The target is an immunoglobulin domain-containing protein from Neognathae.

Target sequence: MIISKAKTNGVIDQSPLSVIAQQGESINITCTLESAHEEIIFFKAHIQLEKLLHASSQKAVTISHAFANRLEFSNQEKELVITLHNLQKNDTDMYVCAAVLKNSLTMSESGTMVLVEGTVCLIRNN

Starting nanobody, with residues numbered sequentially along the chain: QVQLQESGGGLVQPGGSLRLSCAASGTDVSRRTMGWYRQAPGKERELVASILRYGFPYYAESVEGRFTISRDNVKNTLYLQMNSLKPEDTAMYYCRDENTGSWGQGTQVTVSS

Co-folded model of the target and the binder:
């Protein structure tokens, strides 16, 4: 049990903590903020360091080339849900939310570890 | 104790470049979220750039494409490379350890024609 969820100001609660997906599947990553935010950044942080999403209220949303047609998100009050579609093995990484509020940057303590497995025929056509 | 000391500020013409340094002790800049902030006269201190503990850089829109944040693990030093400087970049620049909230003393950057 992970009881050590941060309780500091500006904490982002990110879930799930980990997920195993099959190649071609989609997953949701949910980030809950304690307060309104000005900017949201979502990035890969372990195997590759790459910004995937940058959204603010004042500018167009930027999505990385690698996920241009494979990333959706919704931002409702204090909840950001990011959907990654059509996952591939090289999408295996740690995914992290960050937010900017009143000239301060905060980010998820935990992130989400995503493991994408190759297509395995575990069920035989018998 | 975290101690941060900025250097590299100065007077430069528009279009010029400067590299700011933030020498740190009592913290490991390679594993911490570190930030550069600036404060122009009569204005609030604002975030300019950050490097997250994973090494991912963040830039305020006003400096994106012109400024580059980086760090040197051996020297335990945070850098801000500032290119294509404009008069509106004139400010006192501060580095900050985002985990502790510790500030440096600042280094002045003045961009004037």
């Amino acid at each position: 049990m992970i009881i050590s969820k941060a309780k500091t100001n500006g904490v982002i609660d990110q879930s799930p903590l980990s997920v195993i997906a099959q190649q071609g599947e989609s997953i949701n990553i949910t980030c809950t903020l304690e307060s309104a935010h000005e900017e949201i950044i979502f990035f890969k942080a372990h195997i590759q360091l790459e910004k995937l999403l940058h959204a603010s209220s004042q500018k167009a949303v930027t999505i990385s080339h690698a996920f241009a047609n494979r990333l959706e998100f919704s931002n409702q009050e204090k909840e950001l849900v990011i959907t990654l579609h059509n996952l591939q093995k090289n999408d295996t990484d740690m995914y992290v939310c960050a937010a900017v509020l009143k000239n301060s940057l905060t980010m998820s303590e935990s992130g989400t570890m995503v493991l994408v497995e190759g297509t395995v025929c575990l069920i035989r056509n018998n | 104790q975290v101690q941060l000391q900025e250097s590299g500020g100065g007077l430069v013409q528009p279009g010029g470049s400067l590299r700011l340094s933030c020498a740190a002790s009592g913290t490991d800049v390679s594993r911490r979220t570190m930030g550069w902030y600036r404060q122009a006269p009569g204005k609030e201190r604002e975030l300019v750039a950050s490097i997250l503990r994973y090494g991912f850089p963040y830039y305020a829109e006003s400096v994106e494409g012109r400024f580059t944040i980086s760090r040197d693990n051996v020297k335990n030093t945070l850098y801000l490379q500032m290119n294509s400087l404009k008069p509106e970049d004139t400010a006192m620049y501060y580095c900050r350890d985002e985990n502790t909230g510790s500030w440096g003393q600042g280094t002045q950057v003045t961009v004037s024609s």

All structures and effects on binding described here are computed predictions, not measurements.

## Candidate 1: G55I

The replacement G55I, in the binder's CDR2, is predicted to be neutral relative to the parent, the best design so far. Glycine only grazes target L49, whereas isoleucine rests against it. However, neighbouring binder Y54 loses its contacts with target F43, A45 and M107, so the gain and loss may cancel. The starting design remains the parent.

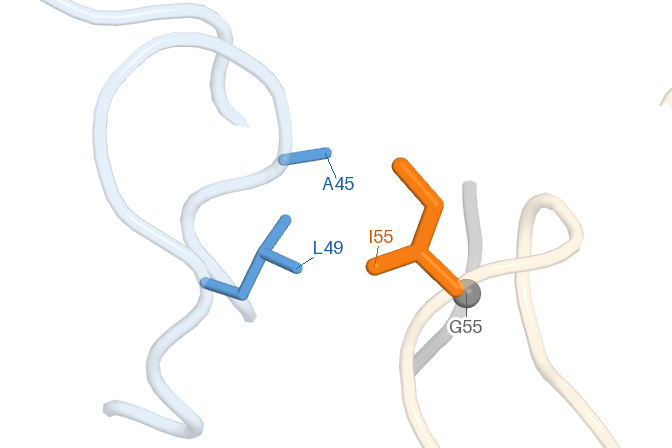
G55I near target A45 and L49, with the old side chain in gray, the new one in orange and target residues in blue. In every panel, a dashed line is a polar contact in that particular model; the text follows the consensus of the predictions, so the two can differ.

## Candidate 2: Y58Q

Y58Q, also in CDR2, is expected to hurt. The parent's tyrosine hydrogen-bonds to target E39 and lies against E39, I41 and V100. Glutamine can also form hydrogen bonds but is shorter and more flexible, so it may fit this partly nonpolar patch less well. The candidate cannot be placed reliably on the target, which leaves that explanation tentative. Y58 stays.

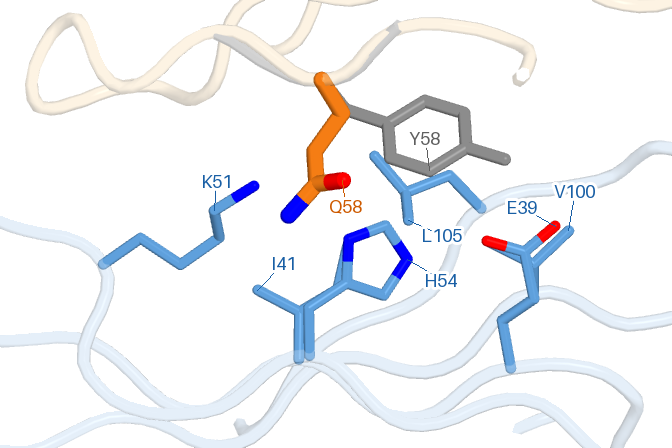
Y58Q laid onto the earlier design's pose, with target E39, I41, V100 and L105.

## Candidate 3: L52F

Predicted affinity rises with L52F in CDR2. Leucine sits against target F43, L105 and M107. Phenylalanine keeps these contacts and reaches target A98, while binder Y58 gains contact with target L105. The larger ring appears to fill this hydrophobic surface more completely. This candidate becomes the parent.

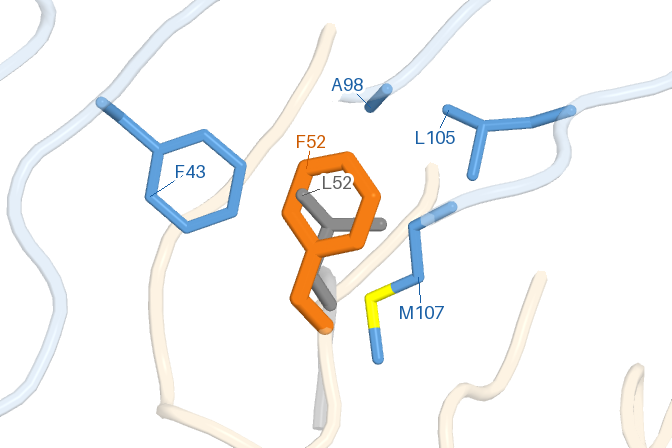
L52F among target F43, A98, L105 and M107.

## Candidate 4: F52V

F52V is predicted to be deleterious. Valine still touches target F43 and M107 but gives up A98 and L105, and binder Y58 loses its contact with L105 too. Being hydrophobic is apparently not enough here, as the side chain also needs the reach to span the patch. F52 is retained.

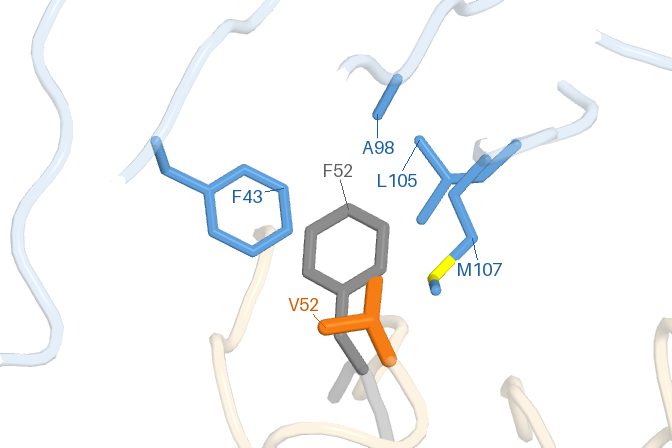
F52V with target F43, A98, L105 and M107.

## Candidate 5: F52Y

With F52Y, predicted affinity falls. The parent's ring is surrounded by nonpolar target residues, F43, A98, L105 and M107, and the tyrosine version has no dependable modelled position on the target. The added hydroxyl may crowd the site or be costly to bury without a hydrogen-bond partner, though neither can be confirmed. The parent keeps F52.

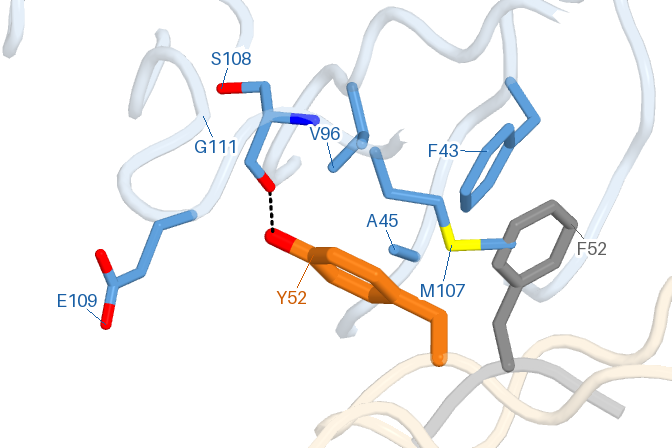
F52Y with target residues including F43, V96 and M107.

## Candidate 6: Y54K

The CDR2 replacement Y54K is expected to hurt severely. Tyrosine covers a hydrophobic surface formed by target F43, A45, V96 and M107. Lysine removes the flat ring and offers a charge that none of those side chains can balance. This is a plausible cause, although the candidate's placement is too uncertain to show new contacts. Y54 stays.

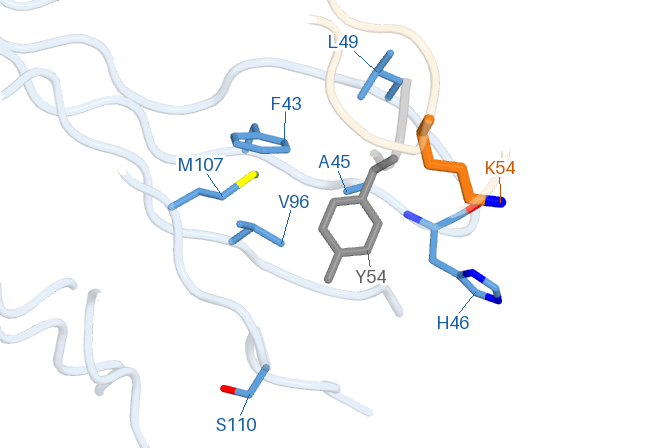
Y54K with target F43, A45, V96 and M107.

## Candidate 7: Y58F

Y58F lowers predicted affinity. In the parent, tyrosine hydrogen-bonds to target E39 and touches E39, I41, V100 and L105. Phenylalanine preserves the ring but lacks the hydroxyl, which suggests that a ring beside the acidic E39 benefits from a polar tip. No reliable arrangement of the complex emerges to check this, and the replacement is dropped.

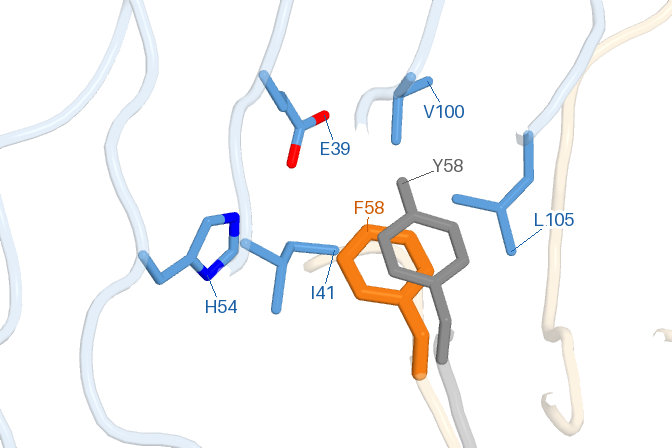
Y58F beside target E39, I41, V100 and L105.

## Candidate 8: S50G

S50G, in CDR2, is predicted to be strongly beneficial. Serine and glycine both merely brush target L105, so the position's own contacts do not explain the result. The gains lie elsewhere: binder T33 in CDR1 meets target L105, framework Y37 meets target N103, and binder F52 reaches target I41. Removing the side chain may let the target segment carrying N103 and L105 settle closer to the nanobody. The new parent carries L52F and S50G.

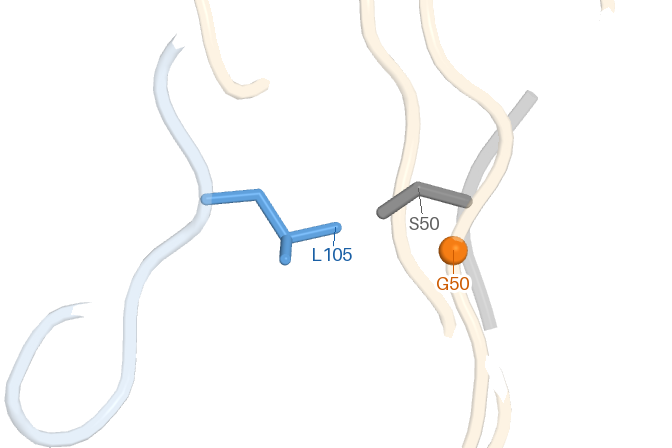
S50G next to target L105.

## Candidate 9: Y58Q

Made on the parent containing F52 and G50, Y58Q is again expected to hurt. Tyrosine here hydrogen-bonds to target E39 and lies against E39, V100 and L105. Glutamine keeps a hydrogen bond to E39 but trades the other contacts for target I41, while binder E64 gains a salt bridge to target K59. These polar interactions apparently do not compensate for the surface the ring covered. Y58 is kept.

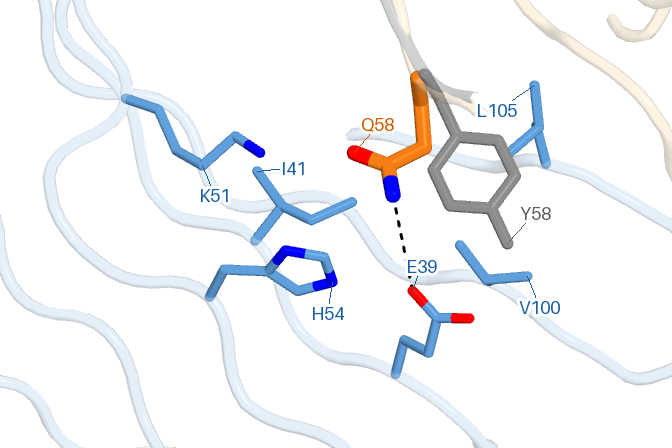
Y58Q with target E39, I41, V100 and L105.

## Candidate 10: Y58E

Predicted affinity also falls with Y58E. Glutamate touches target I41 and forms a salt bridge with target K51, but loses tyrosine's hydrogen bond to E39 and its contacts with V100 and L105. It also puts a negative charge close to that of target E39. Repulsion and lost nonpolar contact probably outweigh the new ion pair, and the parent is unchanged.

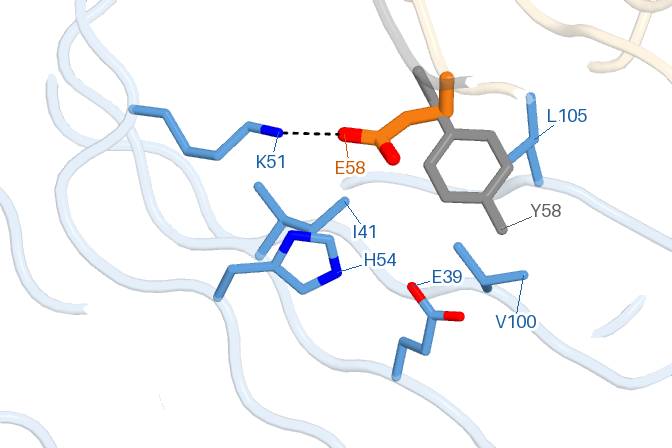
Y58E with target E39, I41 and K51.

## Candidate 11: Y58S

The replacement Y58S is predicted to be deleterious. Serine has a hydroxyl, but on so short a side chain that it only skims target E39, I41 and V100, without tyrosine's hydrogen bond or its contact with L105. Elsewhere, binder F56 gains contact with target E50, and binder R53 loses a hydrogen bond to the backbone of target E109. The patch is probably left underfilled, and tyrosine stays.

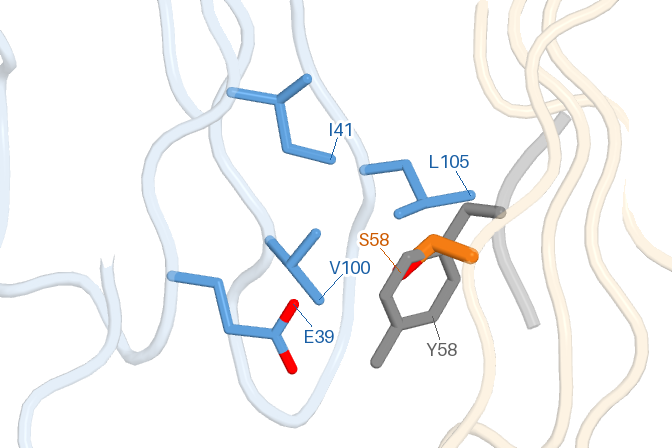
Y58S facing target E39, I41, V100 and L105.

## Candidate 12: F56W

F56W, in CDR2, is expected to hurt. Phenylalanine lies against target F43, L49 and K51, and tryptophan keeps those contacts while adding target E50. The contacts alone do not account for the decline. The bulkier ring system may simply fit awkwardly, a reminder that touching more of the target need not improve a design. It is not carried forward.

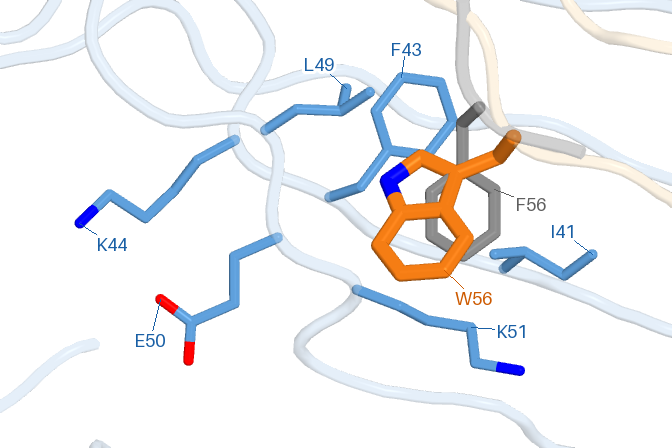
F56W against target F43, L49, E50 and K51.

## Candidate 13: R96Y

R96Y, in the binder's CDR3, leaves predicted affinity about the same. Arginine makes only glancing contact with target N103 and S104, and tyrosine has no persistent contact with the target. Little seems to be lost with the charge or gained with the ring. R96 remains in the parent.

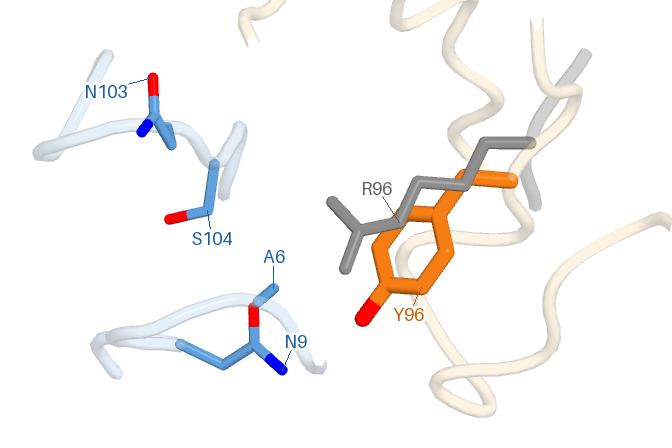
R96Y near target N103 and S104.

## Candidate 14: G55F

Predicted affinity falls when G55F is introduced. Phenylalanine, like glycine, only grazes target L49, so the contacts give no clear reason. Since isoleucine was tolerated on an earlier parent, glycine itself does not seem essential. The large ring may instead be difficult to accommodate in this loop while earning no useful contact. G55 is retained.

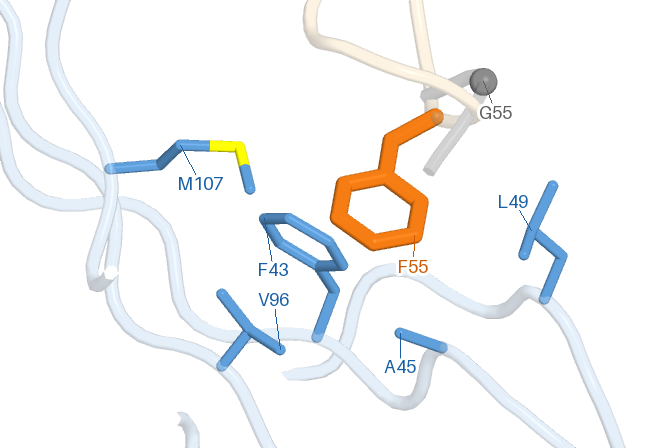
G55F with target residues including F43, A45 and L49.

## Candidate 15: F56L

F56L is predicted to be beneficial. Leucine touches the same target residues as phenylalanine, F43, L49 and K51, so no new partner explains the gain. Taken with the tryptophan result, this suggests that a compact hydrophobic side chain fits here more comfortably than an aromatic one. F56L joins L52F and S50G in the parent.

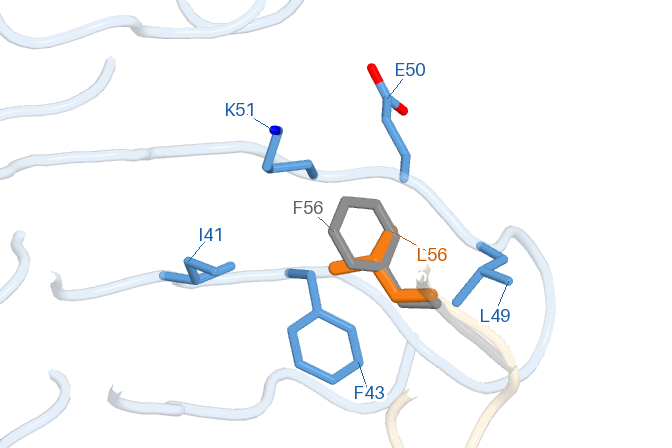
F56L against target F43, L49 and K51.

## Candidate 16: E98F

The CDR3 replacement E98F is predicted to be neutral. Glutamate touches target L105 and hydrogen-bonds to its backbone, whereas phenylalanine gives up that bond and rests against S104 and L105. Around target N103, binder R96 loses a hydrogen bond to the backbone, while framework R45 and L47 gain backbone hydrogen bonds and L47 also nestles against the residue. One set of interactions seems to substitute for another, and E98 stays.

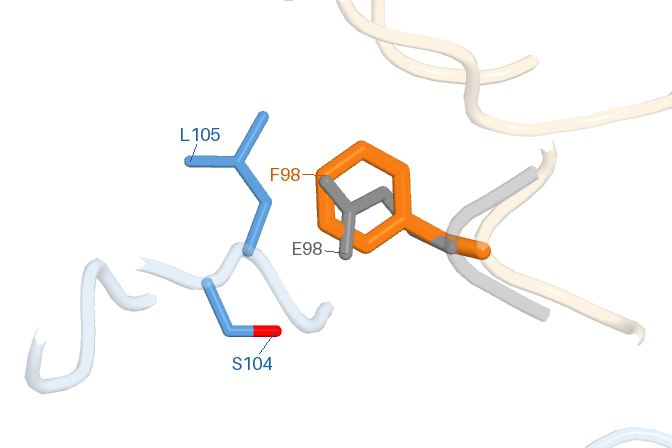
E98F beside target S104 and L105.

## Candidate 17: R53K

With R53K in CDR2, predicted affinity is essentially unchanged. Arginine lies along target M107 and engages target E109 through a salt bridge and a hydrogen bond to its backbone. Lysine retains only the M107 contact. The links to E109 therefore appear to add little, perhaps because water competes well for these polar groups. The parent keeps R53.

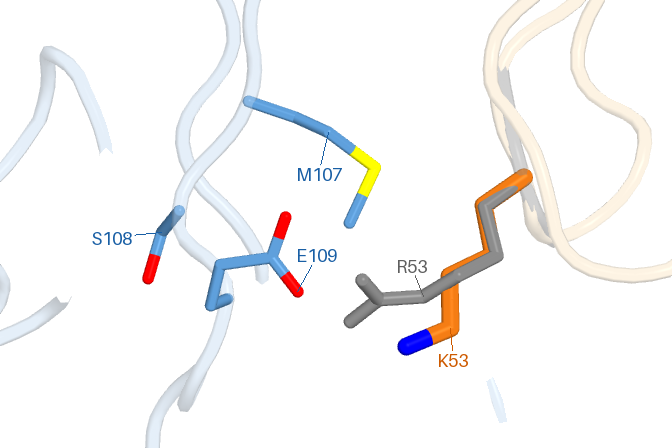
R53K with target M107, S108 and E109.

## Candidate 18: Y58V

Y58V is expected to make little difference. The parent's tyrosine hydrogen-bonds to target E39 and touches E39, H54, V100 and L105. Valine touches only target I41 and L105, and binder Y37 loses its hydrogen bond to the backbone of target N103.

Neither the ring nor the bond to E39 is therefore indispensable in this parent. Valine's nonpolar contacts may compensate, and it keeps the L105 contact that glutamine, glutamate and serine lost. Those replacements and phenylalanine were tested on earlier parents, however, so the comparison is imperfect. Y58 is retained.

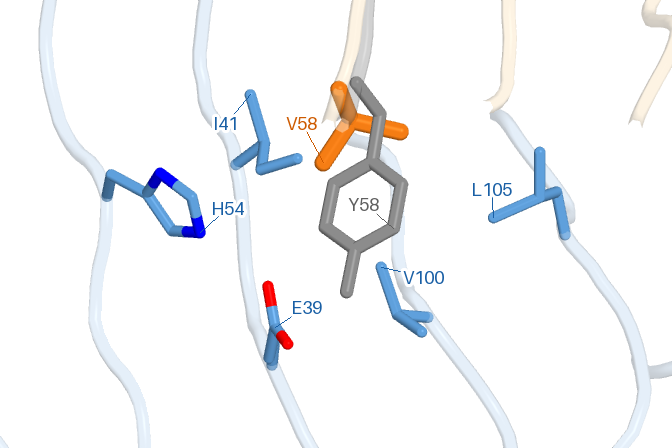
Y58V with target E39, I41, H54, V100 and L105.

## The resulting design

The best design overall is candidate 15, which carries S50G, L52F and F56L. Its interface is modelled with confidence, and its predicted binding is far better than that of the starting nanobody.

Final sequence: QVQLQESGGGLVQPGGSLRLSCAASGTDVSRRTMGWYRQAPGKERELVAGIFRYGLPYYAESVEGRFTISRDNVKNTLYLQMNSLKPEDTAMYYCRDENTGSWGQGTQVTVSS

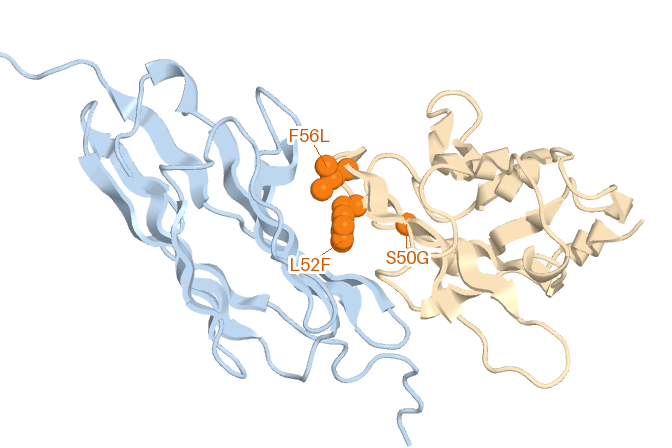
The whole final complex, with the target in pale blue, the binder in pale orange and side chains that differ from the start as orange spheres.

## What this target wants from a binder

The predictions favor a CDR2 that covers the hydrophobic strand surface around target F43, L105 and M107 with carefully sized side chains. Binder position 52 does best with phenylalanine, which spans target I41, A98, L105 and M107. Leucine and valine appear too small, and tyrosine is also disfavored. Position 54 is well served by tyrosine over target F43, A45, V96 and M107, and lysine there is predicted to be especially damaging. Position 56, against target F43, L49 and K51, prefers leucine to either phenylalanine or tryptophan.

The predictions also favor glycine at binder position 50, the largest single gain, probably because it makes room for neighbouring contacts. In the final model, target L105 is surrounded by binder T33, L47, F52, Y58 and E98. At position 58, tyrosine suits the mixed surface of target E39, V100 and L105, with valine a comparable alternative in the final background. Glutamine, serine, phenylalanine and, beside the acidic E39, glutamate are best avoided there. Position 55 accepts glycine or isoleucine, but fares worse with phenylalanine.

The surrounding polar contacts look more negotiable. Binder positions 53, 96 and 98 each tolerate the one replacement tried, without a predicted gain, and the salt bridge from binder E61 to target K59 is untested. Overall, the predictions reward a close hydrophobic fit more than added bulk or extra charge pairs.